Scientist: This site on chorismate mutase mixes exposed hydrophobic side chains with charged ones, so a binder has to cover the former without leaving the latter stripped of water and unpaired.

The target is: MTTKKPAECTGMGDIRSEIDRIDQRIIALLGERAGYVHAAAAFKASEDGVRAPERFRTMLEARRDWAEQAGLDGDMVEKLYRDLVEYFIQKELGQFRENSSLRERS

The starting minibinder, 87 residues long, is: SIKSRAKELQEVMKIFKEKIDEMEELKNFSKQFEEFEEDFNKLVKNGEIEEKDLKQAKRILSFFLEHYLEDALSDDEFDFVEKVLKQ

Predicted starting complex, target first:
Amino acid sequence: MTTKKPAECTGMGDIRSEIDRIDQRIIALLGERAGYVHAAAAFKASEDGVRAPERFRTMLEARRDWAEQAGLDGDMVEKLYRDLVEYFIQKELGQFRENSSLRERS
Amino acid sequence: SIKSRAKELQEVMKIFKEKIDEMEELKNFSKQFEEFEEDFNKLVKNGEIEEKDLKQAKRILSFFLEHYLEDALSDDEFDFVEKVLKQ
């Protein structure tokens, strides 16, 4: 199967097919990224204790810059990454609750 | 001891709970964090706390510290929290 550039699409079927292909890759990369976020926990507990104010803001600024280089709105991409952080925290909190409830006496 | 390390983590949780409740942008975490603290405290009280629980609690607290709370802590609070989380 060859990919079609936007100008080569002859109808919504072509458009949907190309967007589906791209979205599957985005989701796969997010899954791969999640693996590294999980692995990072082993190193954060052993990191140097040097205080780094505004570290998260600096990381988000880089994503904003990358977004603008890709022709995207920096505010939109920043919100996307803030939502990802929230998702991972909520997942970890939920996992702890699930694990602790498995040990509760019936 | 696992019990003394758990007590230090409980102190970090109290500091973080106060900050989370004060910060409008973290309001959506207030209930879940309270539940996390309660669950952790129950495991400690019941003598059911394990090394894996300490490790998971440190993950959660480190995540909050890195992304939300580092700038909100006083220097003294940060020093204590960082010391506890490095153990």

Colleague: Its second and third helices provide most of the contacts. All structures and binding outcomes here are computed, not measured. Mutated residues always belong to the binder, and the partners they touch to the target.

Scientist: Is the mutant with Gln32 to Met, Glu35 to Val, Phe36 to Ala and Phe78 to Tyr a gain, a loss or neutral for binding?

Colleague: A predicted loss. Ala36 hardly reaches Leu93 and Phe96, which the ring covered, and Val35 cannot keep the salt bridge to Arg97. Met32 adds contact with Gln90, apparently too little to compensate.

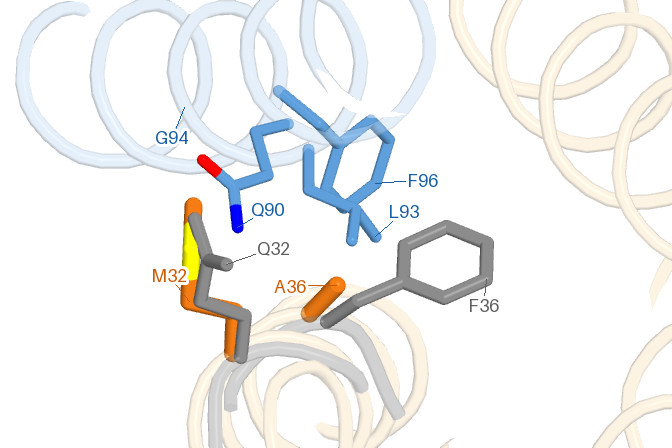
Gln32 to Met and Phe36 to Ala, with old side chains gray, new ones orange, and target residues including Leu93 and Phe96 blue. In every panel, a dashed line is a polar contact in that particular model; a bond that most other predictions lack is treated as absent in the text.

Scientist: How do Phe29 to Asn, Glu35 to Lys and Gln56 to Val change affinity?

Colleague: They are predicted to lower it sharply. Asn29 trades packing against Glu86, Ile89 and Gln90 for a hydrogen bond to Glu86. Lys35 puts a like charge beside Arg97, and Val56 loses the hydrogen bond to Asn99.

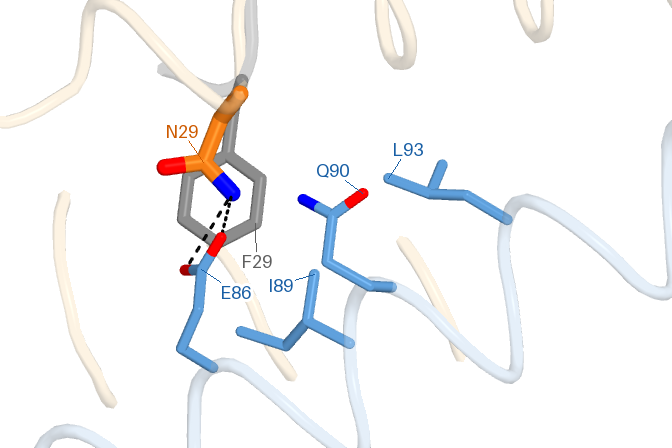
Phe29 to Asn, near target Glu86, Ile89 and Gln90.

Scientist: What's the likely effect of Lys42 to Glu, Gln56 to Glu, His67 to Phe and Glu70 to Pro?

Colleague: A large predicted loss. Pro70 gives up hydrogen bonds to Arg51 and Ala52, and may strain its helix. Phe67 reaches Ile89, but the whole binder shifts, making blame hard to assign.

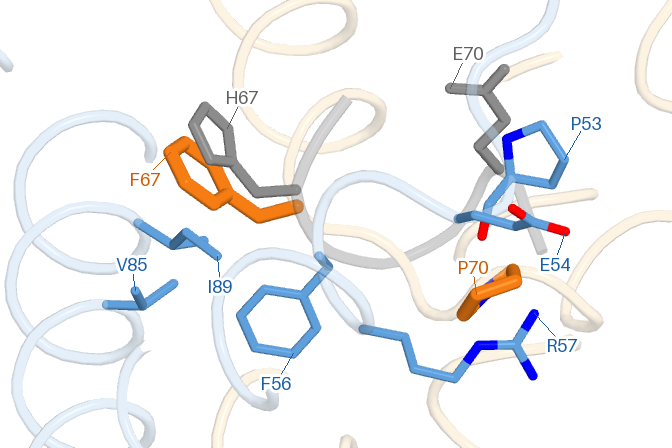
Glu70 to Pro and His67 to Phe, near target Pro53 and Phe56, with the old binder overlaid on the new pose.

Scientist: How would you label Phe63 to Asn, Asp71 to Tyr and Phe78 to Ile?

Colleague: A computed loss. Asn63 exchanges packing against Val37 and Ile89 for hydrogen bonds to Lys44 and Glu92. Tyr71 loses the bond to the Glu54 backbone and Ile78 only grazes Arg51, probably loosening that end of the interface.

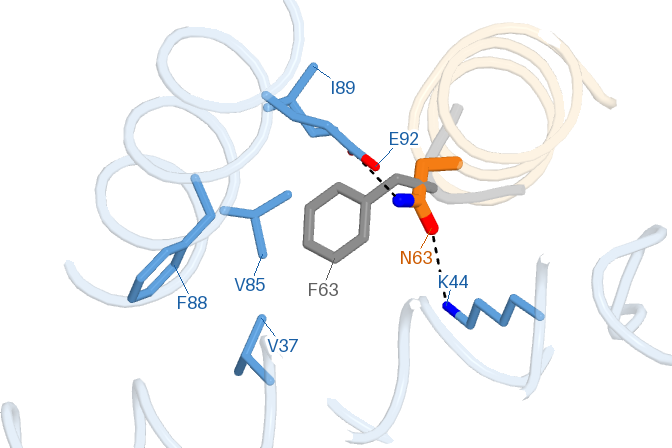
Phe63 to Asn, near target Lys44, Ile89 and Glu92.

Scientist: How does affinity respond to Lys42 to Arg, Gln56 to Leu and Phe63 to Asp?

Colleague: It is predicted to rise, and all three enter the working design. Arg42 keeps the Glu104 salt bridge and adds packing. Leu56 drops the Asn99 hydrogen bond but lies against Gln95 as well as Phe96, plausibly a better match for that ring. Asp63 pairs with Lys44, though close to the like charge of Glu92. Their contributions cannot be separated here.

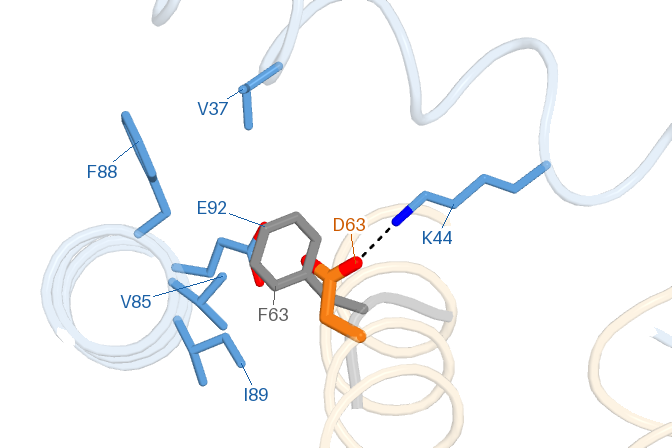
Phe63 to Asp, near target Lys44, Ile89 and Glu92.

Scientist: What should I expect from Asn28 to His, Gln32 to Asn and His67 to Tyr?

Colleague: No real change in predicted binding, so the working design stays. His28 still hydrogen bonds to Glu86, Asn32 adds a bond to Gln90, and Tyr67 meets Phe56 and Val85 as histidine does.

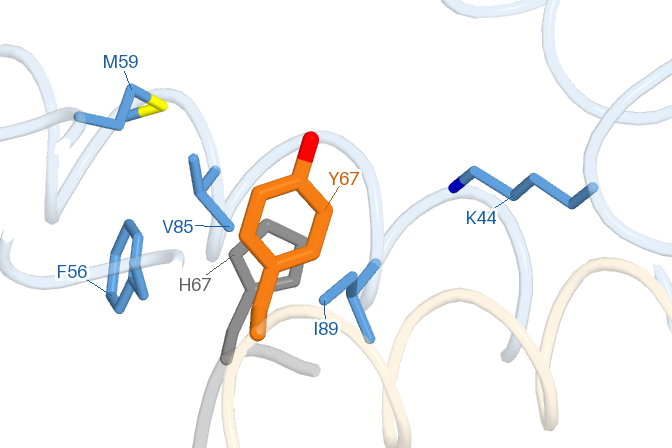
His67 to Tyr, near target Phe56 and Val85.

Scientist: Gain, loss or neutral for Asn28 to Lys, Asp63 to Ile and Glu70 to Phe?

Colleague: A large modelled loss. Lys28 pairs with Glu86, but target Lys44 loses its salt bridges to binder positions 63 and 66. Phe70 keeps Pro53 while leaving Ala52, so the extra bulk seems to buy nothing.

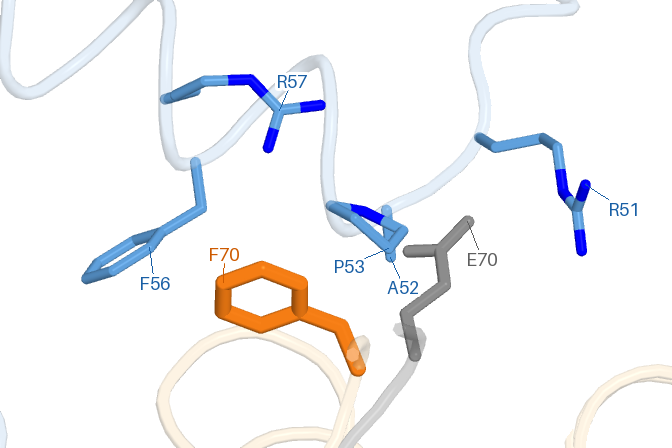
Glu70 to Phe, near target Ala52 and Pro53.

Scientist: How do Phe29 to Ala, Phe33 to Leu and Glu70 to Asp change affinity?

Colleague: They are expected to lower it greatly. Ala29 abandons the ring's contacts with Glu86, Ile89, Gln90 and Leu93, probably uncovering hydrophobic surface. The shorter Asp70 lets go of Ala52 and Pro53, while position 33 has little contact to lose.

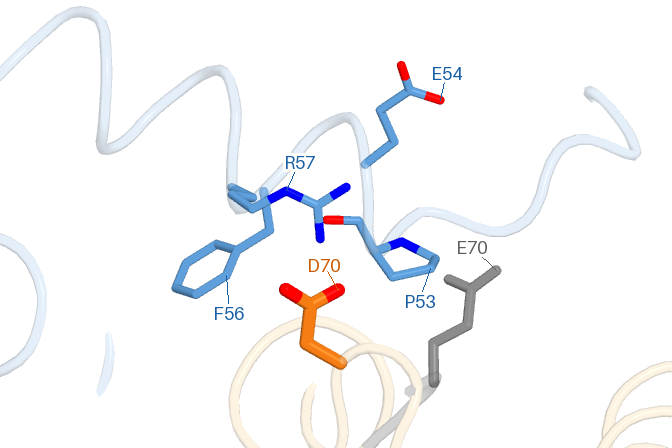
Glu70 to Asp, near target Pro53 and Glu54, with the old binder overlaid on the new pose.

Scientist: What's the likely effect of Glu35 to Pro, Glu48 to Lys and Leu85 to Phe?

Colleague: Little predicted change, and none is kept. Pro35 forfeits the Arg97 salt bridge, suggesting it is dispensable. Position 48 hydrogen bonds to Arg103 through its backbone, which survives the charge reversal. Phe85, like leucine, just brushes Ala45.

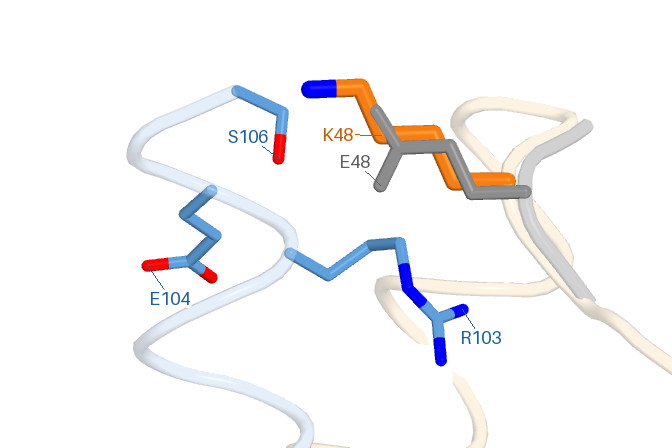
Glu48 to Lys, near target Arg103 and Glu104.

Scientist: How would you label Glu48 to Leu, His67 to Tyr, Glu70 to Gly and Phe78 to Tyr?

Colleague: A predicted gain, and all four join the working design. Leu48 adds packing against Glu104, and Tyr67 against Ile89. Tyr78 keeps Arg51, reaches Pro53 and hydrogen bonds to the Ala52 backbone. Gly70 gives up most of its contact, perhaps making room for that tyrosine, though no mutation is isolated.

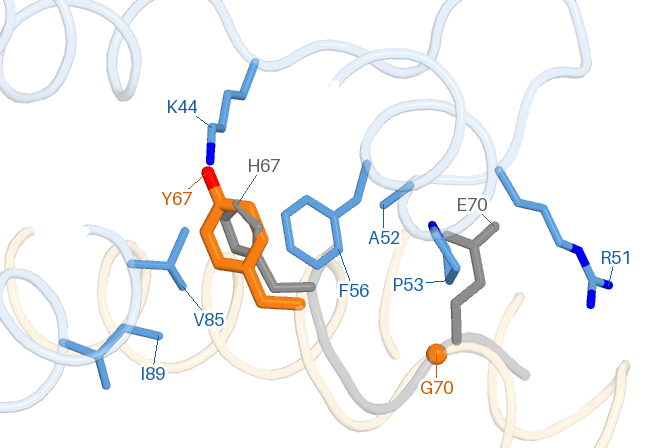
His67 to Tyr and Glu70 to Gly, near target Ala52, Pro53, Phe56 and Ile89.

Scientist: What happens to affinity with Phe36 to Ile, Leu43 to Asn and Ile60 to His?

Colleague: It is predicted to fall steeply. No reliable bound arrangement emerges, so the new contacts are unknown. The original residues together cover Leu93 and Phe96, and I suspect smaller or more polar replacements suit that patch poorly.

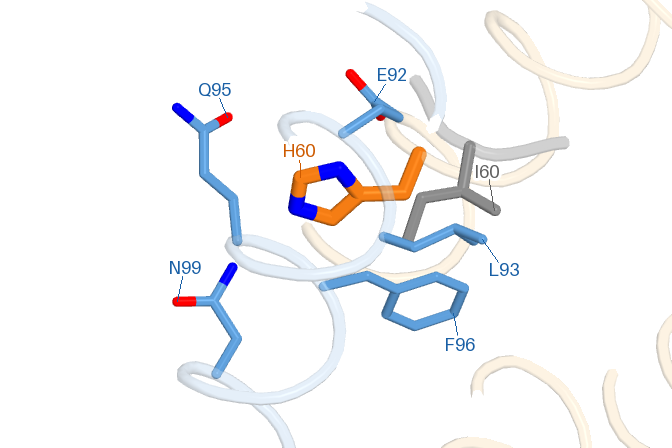
Ile60 to His, near target Glu92, Leu93 and Phe96.

Scientist: What's likely with Leu48 to Glu, Leu56 to Gln, Tyr78 to Phe and Lys86 to Ser?

Colleague: A large loss in computed binding. Glu48 leaves Glu104, Gln56 trades Gln95 packing for the Asn99 hydrogen bond, and Ser86 leaves Ala45. Without a hydroxyl, Phe78 cannot bond to the Ala52 backbone. These sacrifices probably add up.

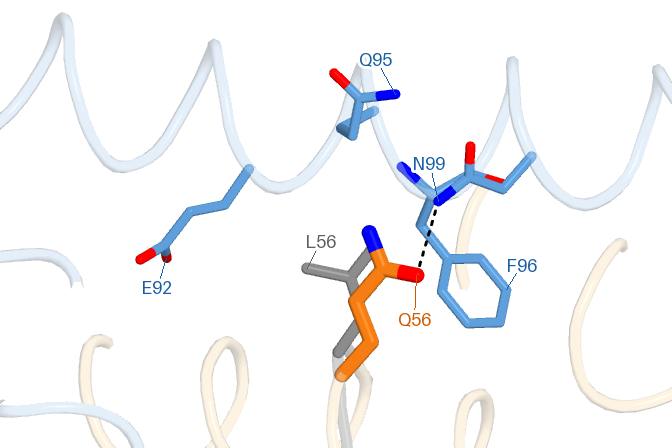
Leu56 to Gln, near target Gln95, Phe96 and Asn99.

Scientist: Gain, loss or neutral for Leu48 to Asn, Glu50 to Thr, Leu56 to Asn and Asp63 to Leu?

Colleague: A predicted loss. Asn48 and Thr50 largely release Arg103, previously held by a backbone hydrogen bond and a salt bridge. Asn56 loses Gln95, and the uncharged Leu63 cannot pair with Lys44.

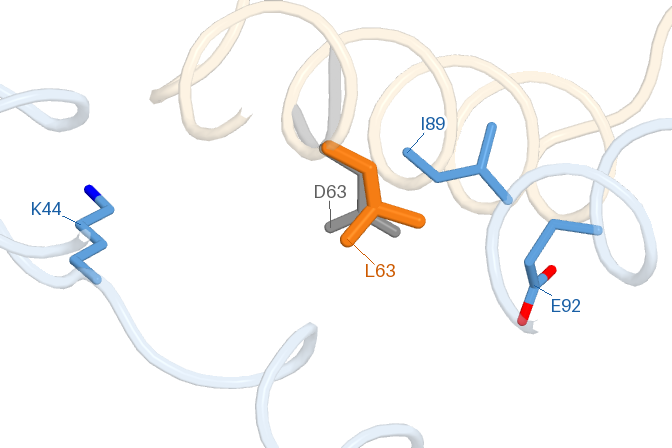
Asp63 to Leu, near target Lys44, Ile89 and Glu92.

Scientist: How do Asp39 to Asn, Leu56 to His and Tyr78 to Glu change affinity?

Colleague: Modelled affinity drops sharply. Asn39 loses the Arg97 salt bridge. His56 adds hydrogen bonds to Glu92, and Glu78 replaces the tyrosine's packing and hydrogen bond with a salt bridge to Arg51. The new polar contacts may not repay the cost of shedding water.

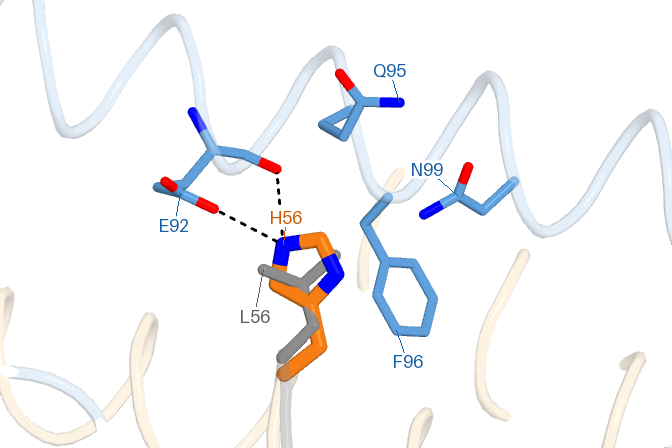
Leu56 to His, near target Glu92, Gln95 and Phe96.

Scientist: What's the likely effect of Phe36 to Leu, Leu48 to Phe and Ile60 to Leu?

Colleague: No real change is predicted, and the working design stands. Leu36 still covers Leu93 and Phe96, Leu60 keeps Glu92 and Leu93, and Phe48 holds Arg103. Hydrophobic bulk seems to matter more than exact shape at 36 and 60.

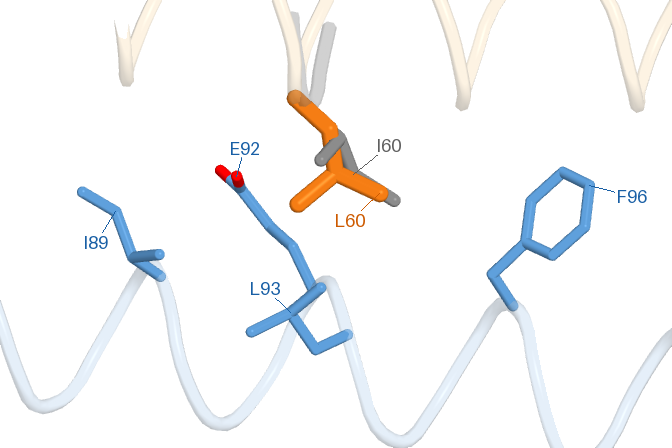
Ile60 to Leu, near target Glu92 and Leu93.

Scientist: Which label fits Phe29 to Tyr, Arg59 to Met and Asp63 to Met?

Colleague: Neutral, by prediction, so none is adopted. Tyr29 keeps a ring against Ile89 and Leu93. Both methionines surrender salt bridges, but Met59 preserves packing against His38, Ala41 and Glu92, while Met63 reaches Phe88 and removes a like charge beside Glu92. These effects may cancel.

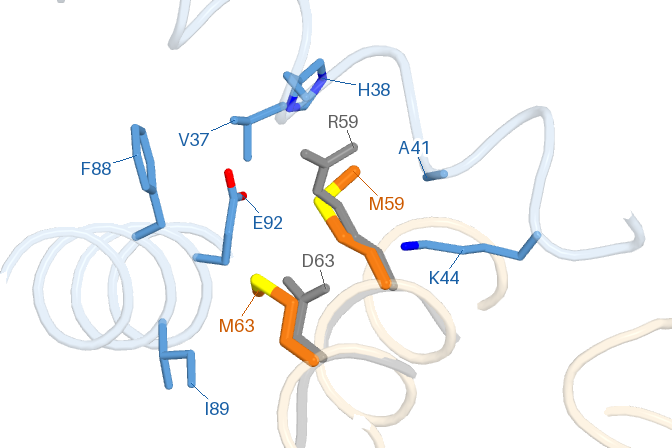
Arg59 to Met and Asp63 to Met, near target His38, Lys44, Phe88 and Glu92.

Scientist: How does affinity respond to Leu48 to Glu, Asp63 to Leu, Tyr67 to His and Lys86 to Asn?

Colleague: It is predicted to stay about level, leaving the working design as it is. Glu48 loses Glu104, Leu63 loses Lys44, His67 loses Ile89 and Asn86 only skims Ala45. The contacts don't explain this tolerance.

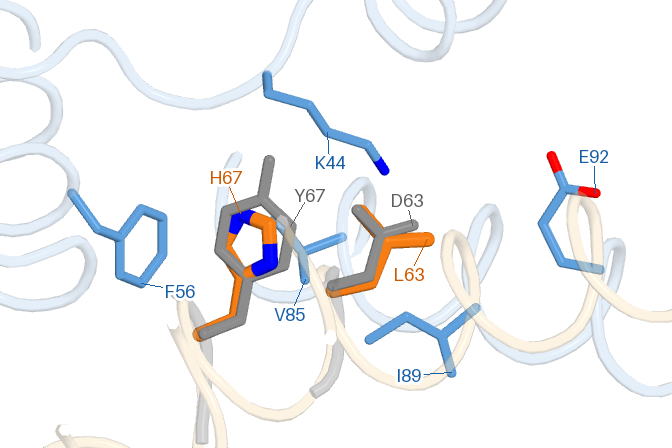
Tyr67 to His and Asp63 to Leu, near target Lys44, Phe56 and Ile89.

Scientist: What should I expect from Leu56 to Gln, Gly70 to Ser, Tyr78 to Phe and Lys86 to Ser?

Colleague: A loss in predicted binding. Ser70 gains contacts from Arg51 to Pro53, but Gln56 loses Gln95, Phe78 loses Ala52 and Pro53, and Ser86 scarcely meets Ala45. This again hints that Leu56 or Tyr78 matters, without separating them.

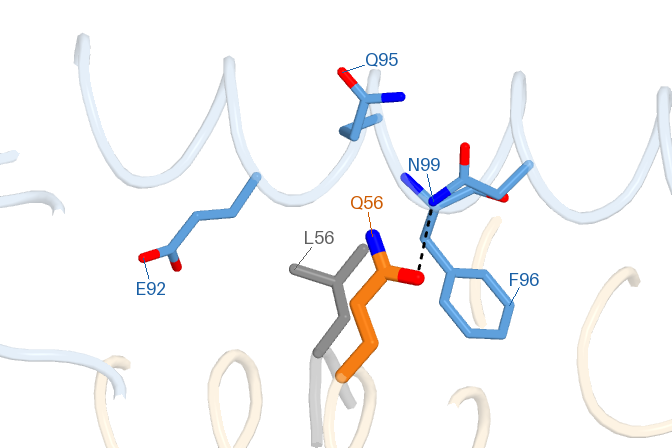
Leu56 to Gln, near target Gln95, Phe96 and Asn99.

Scientist: Gain, loss or neutral for Leu43 to Ser, Glu66 to Met, Asp75 to Trp and Lys86 to Ser?

Colleague: A computed loss. The small Ser43 gives up packing against Phe96 and its neighbours. Met66 gains Arg55 and Phe56 but loses the Lys44 salt bridge, and Trp75 loses the one to Arg51 without finding a steady partner.

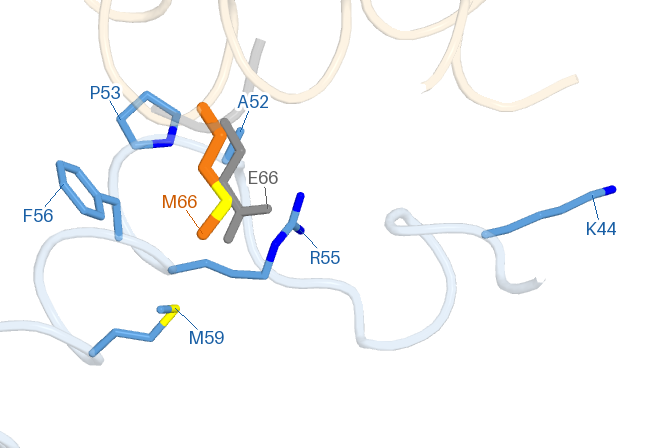
Glu66 to Met, near target Lys44, Arg55 and Phe56.

Scientist: Which design comes out best overall?

Colleague: The working design carrying Arg42, Leu48, Leu56, Asp63, Tyr67, Gly70 and Tyr78. It is predicted to bind far better than the start, with a confidently modelled interface.

Its sequence is: SIKSRAKELQEVMKIFKEKIDEMEELKNFSKQFEEFEEDFNRLVKNGLIEEKDLKLAKRILSDFLEYYLGDALSDDEYDFVEKVLKQ

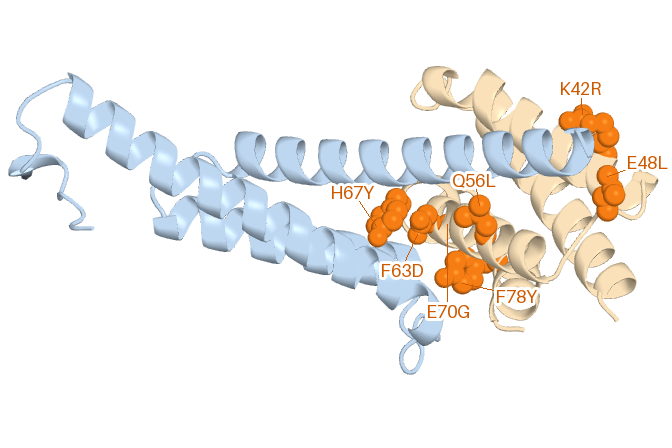
The final complex, with the target pale blue, the binder pale orange and side chains that differ from the start as orange spheres.

Scientist: So what does this target want from a binder?

Colleague: The predictions favor hydrophobic cover over target Ile89, Leu93 and Phe96. On the binder, that means an aromatic ring at 29, substantial nonpolar side chains at 36, 43 and 60, and leucine at 56, alongside the unvaried Phe40, Phe64 and Tyr68. They also favor Tyr78, accompanied by Gly70, against target Arg51 to Pro53, and acids at binder 39, 50, 66 and 75 facing target Arg97, Arg103, Lys44 and Arg51 respectively.

Binder positions 35, 48, 59, 63 and 67 look more forgiving. Because the mutations come in groups, each preference is an inference, but the predictions argue against small or polar replacements over the hydrophobic patch, and against stripping away the acids around it.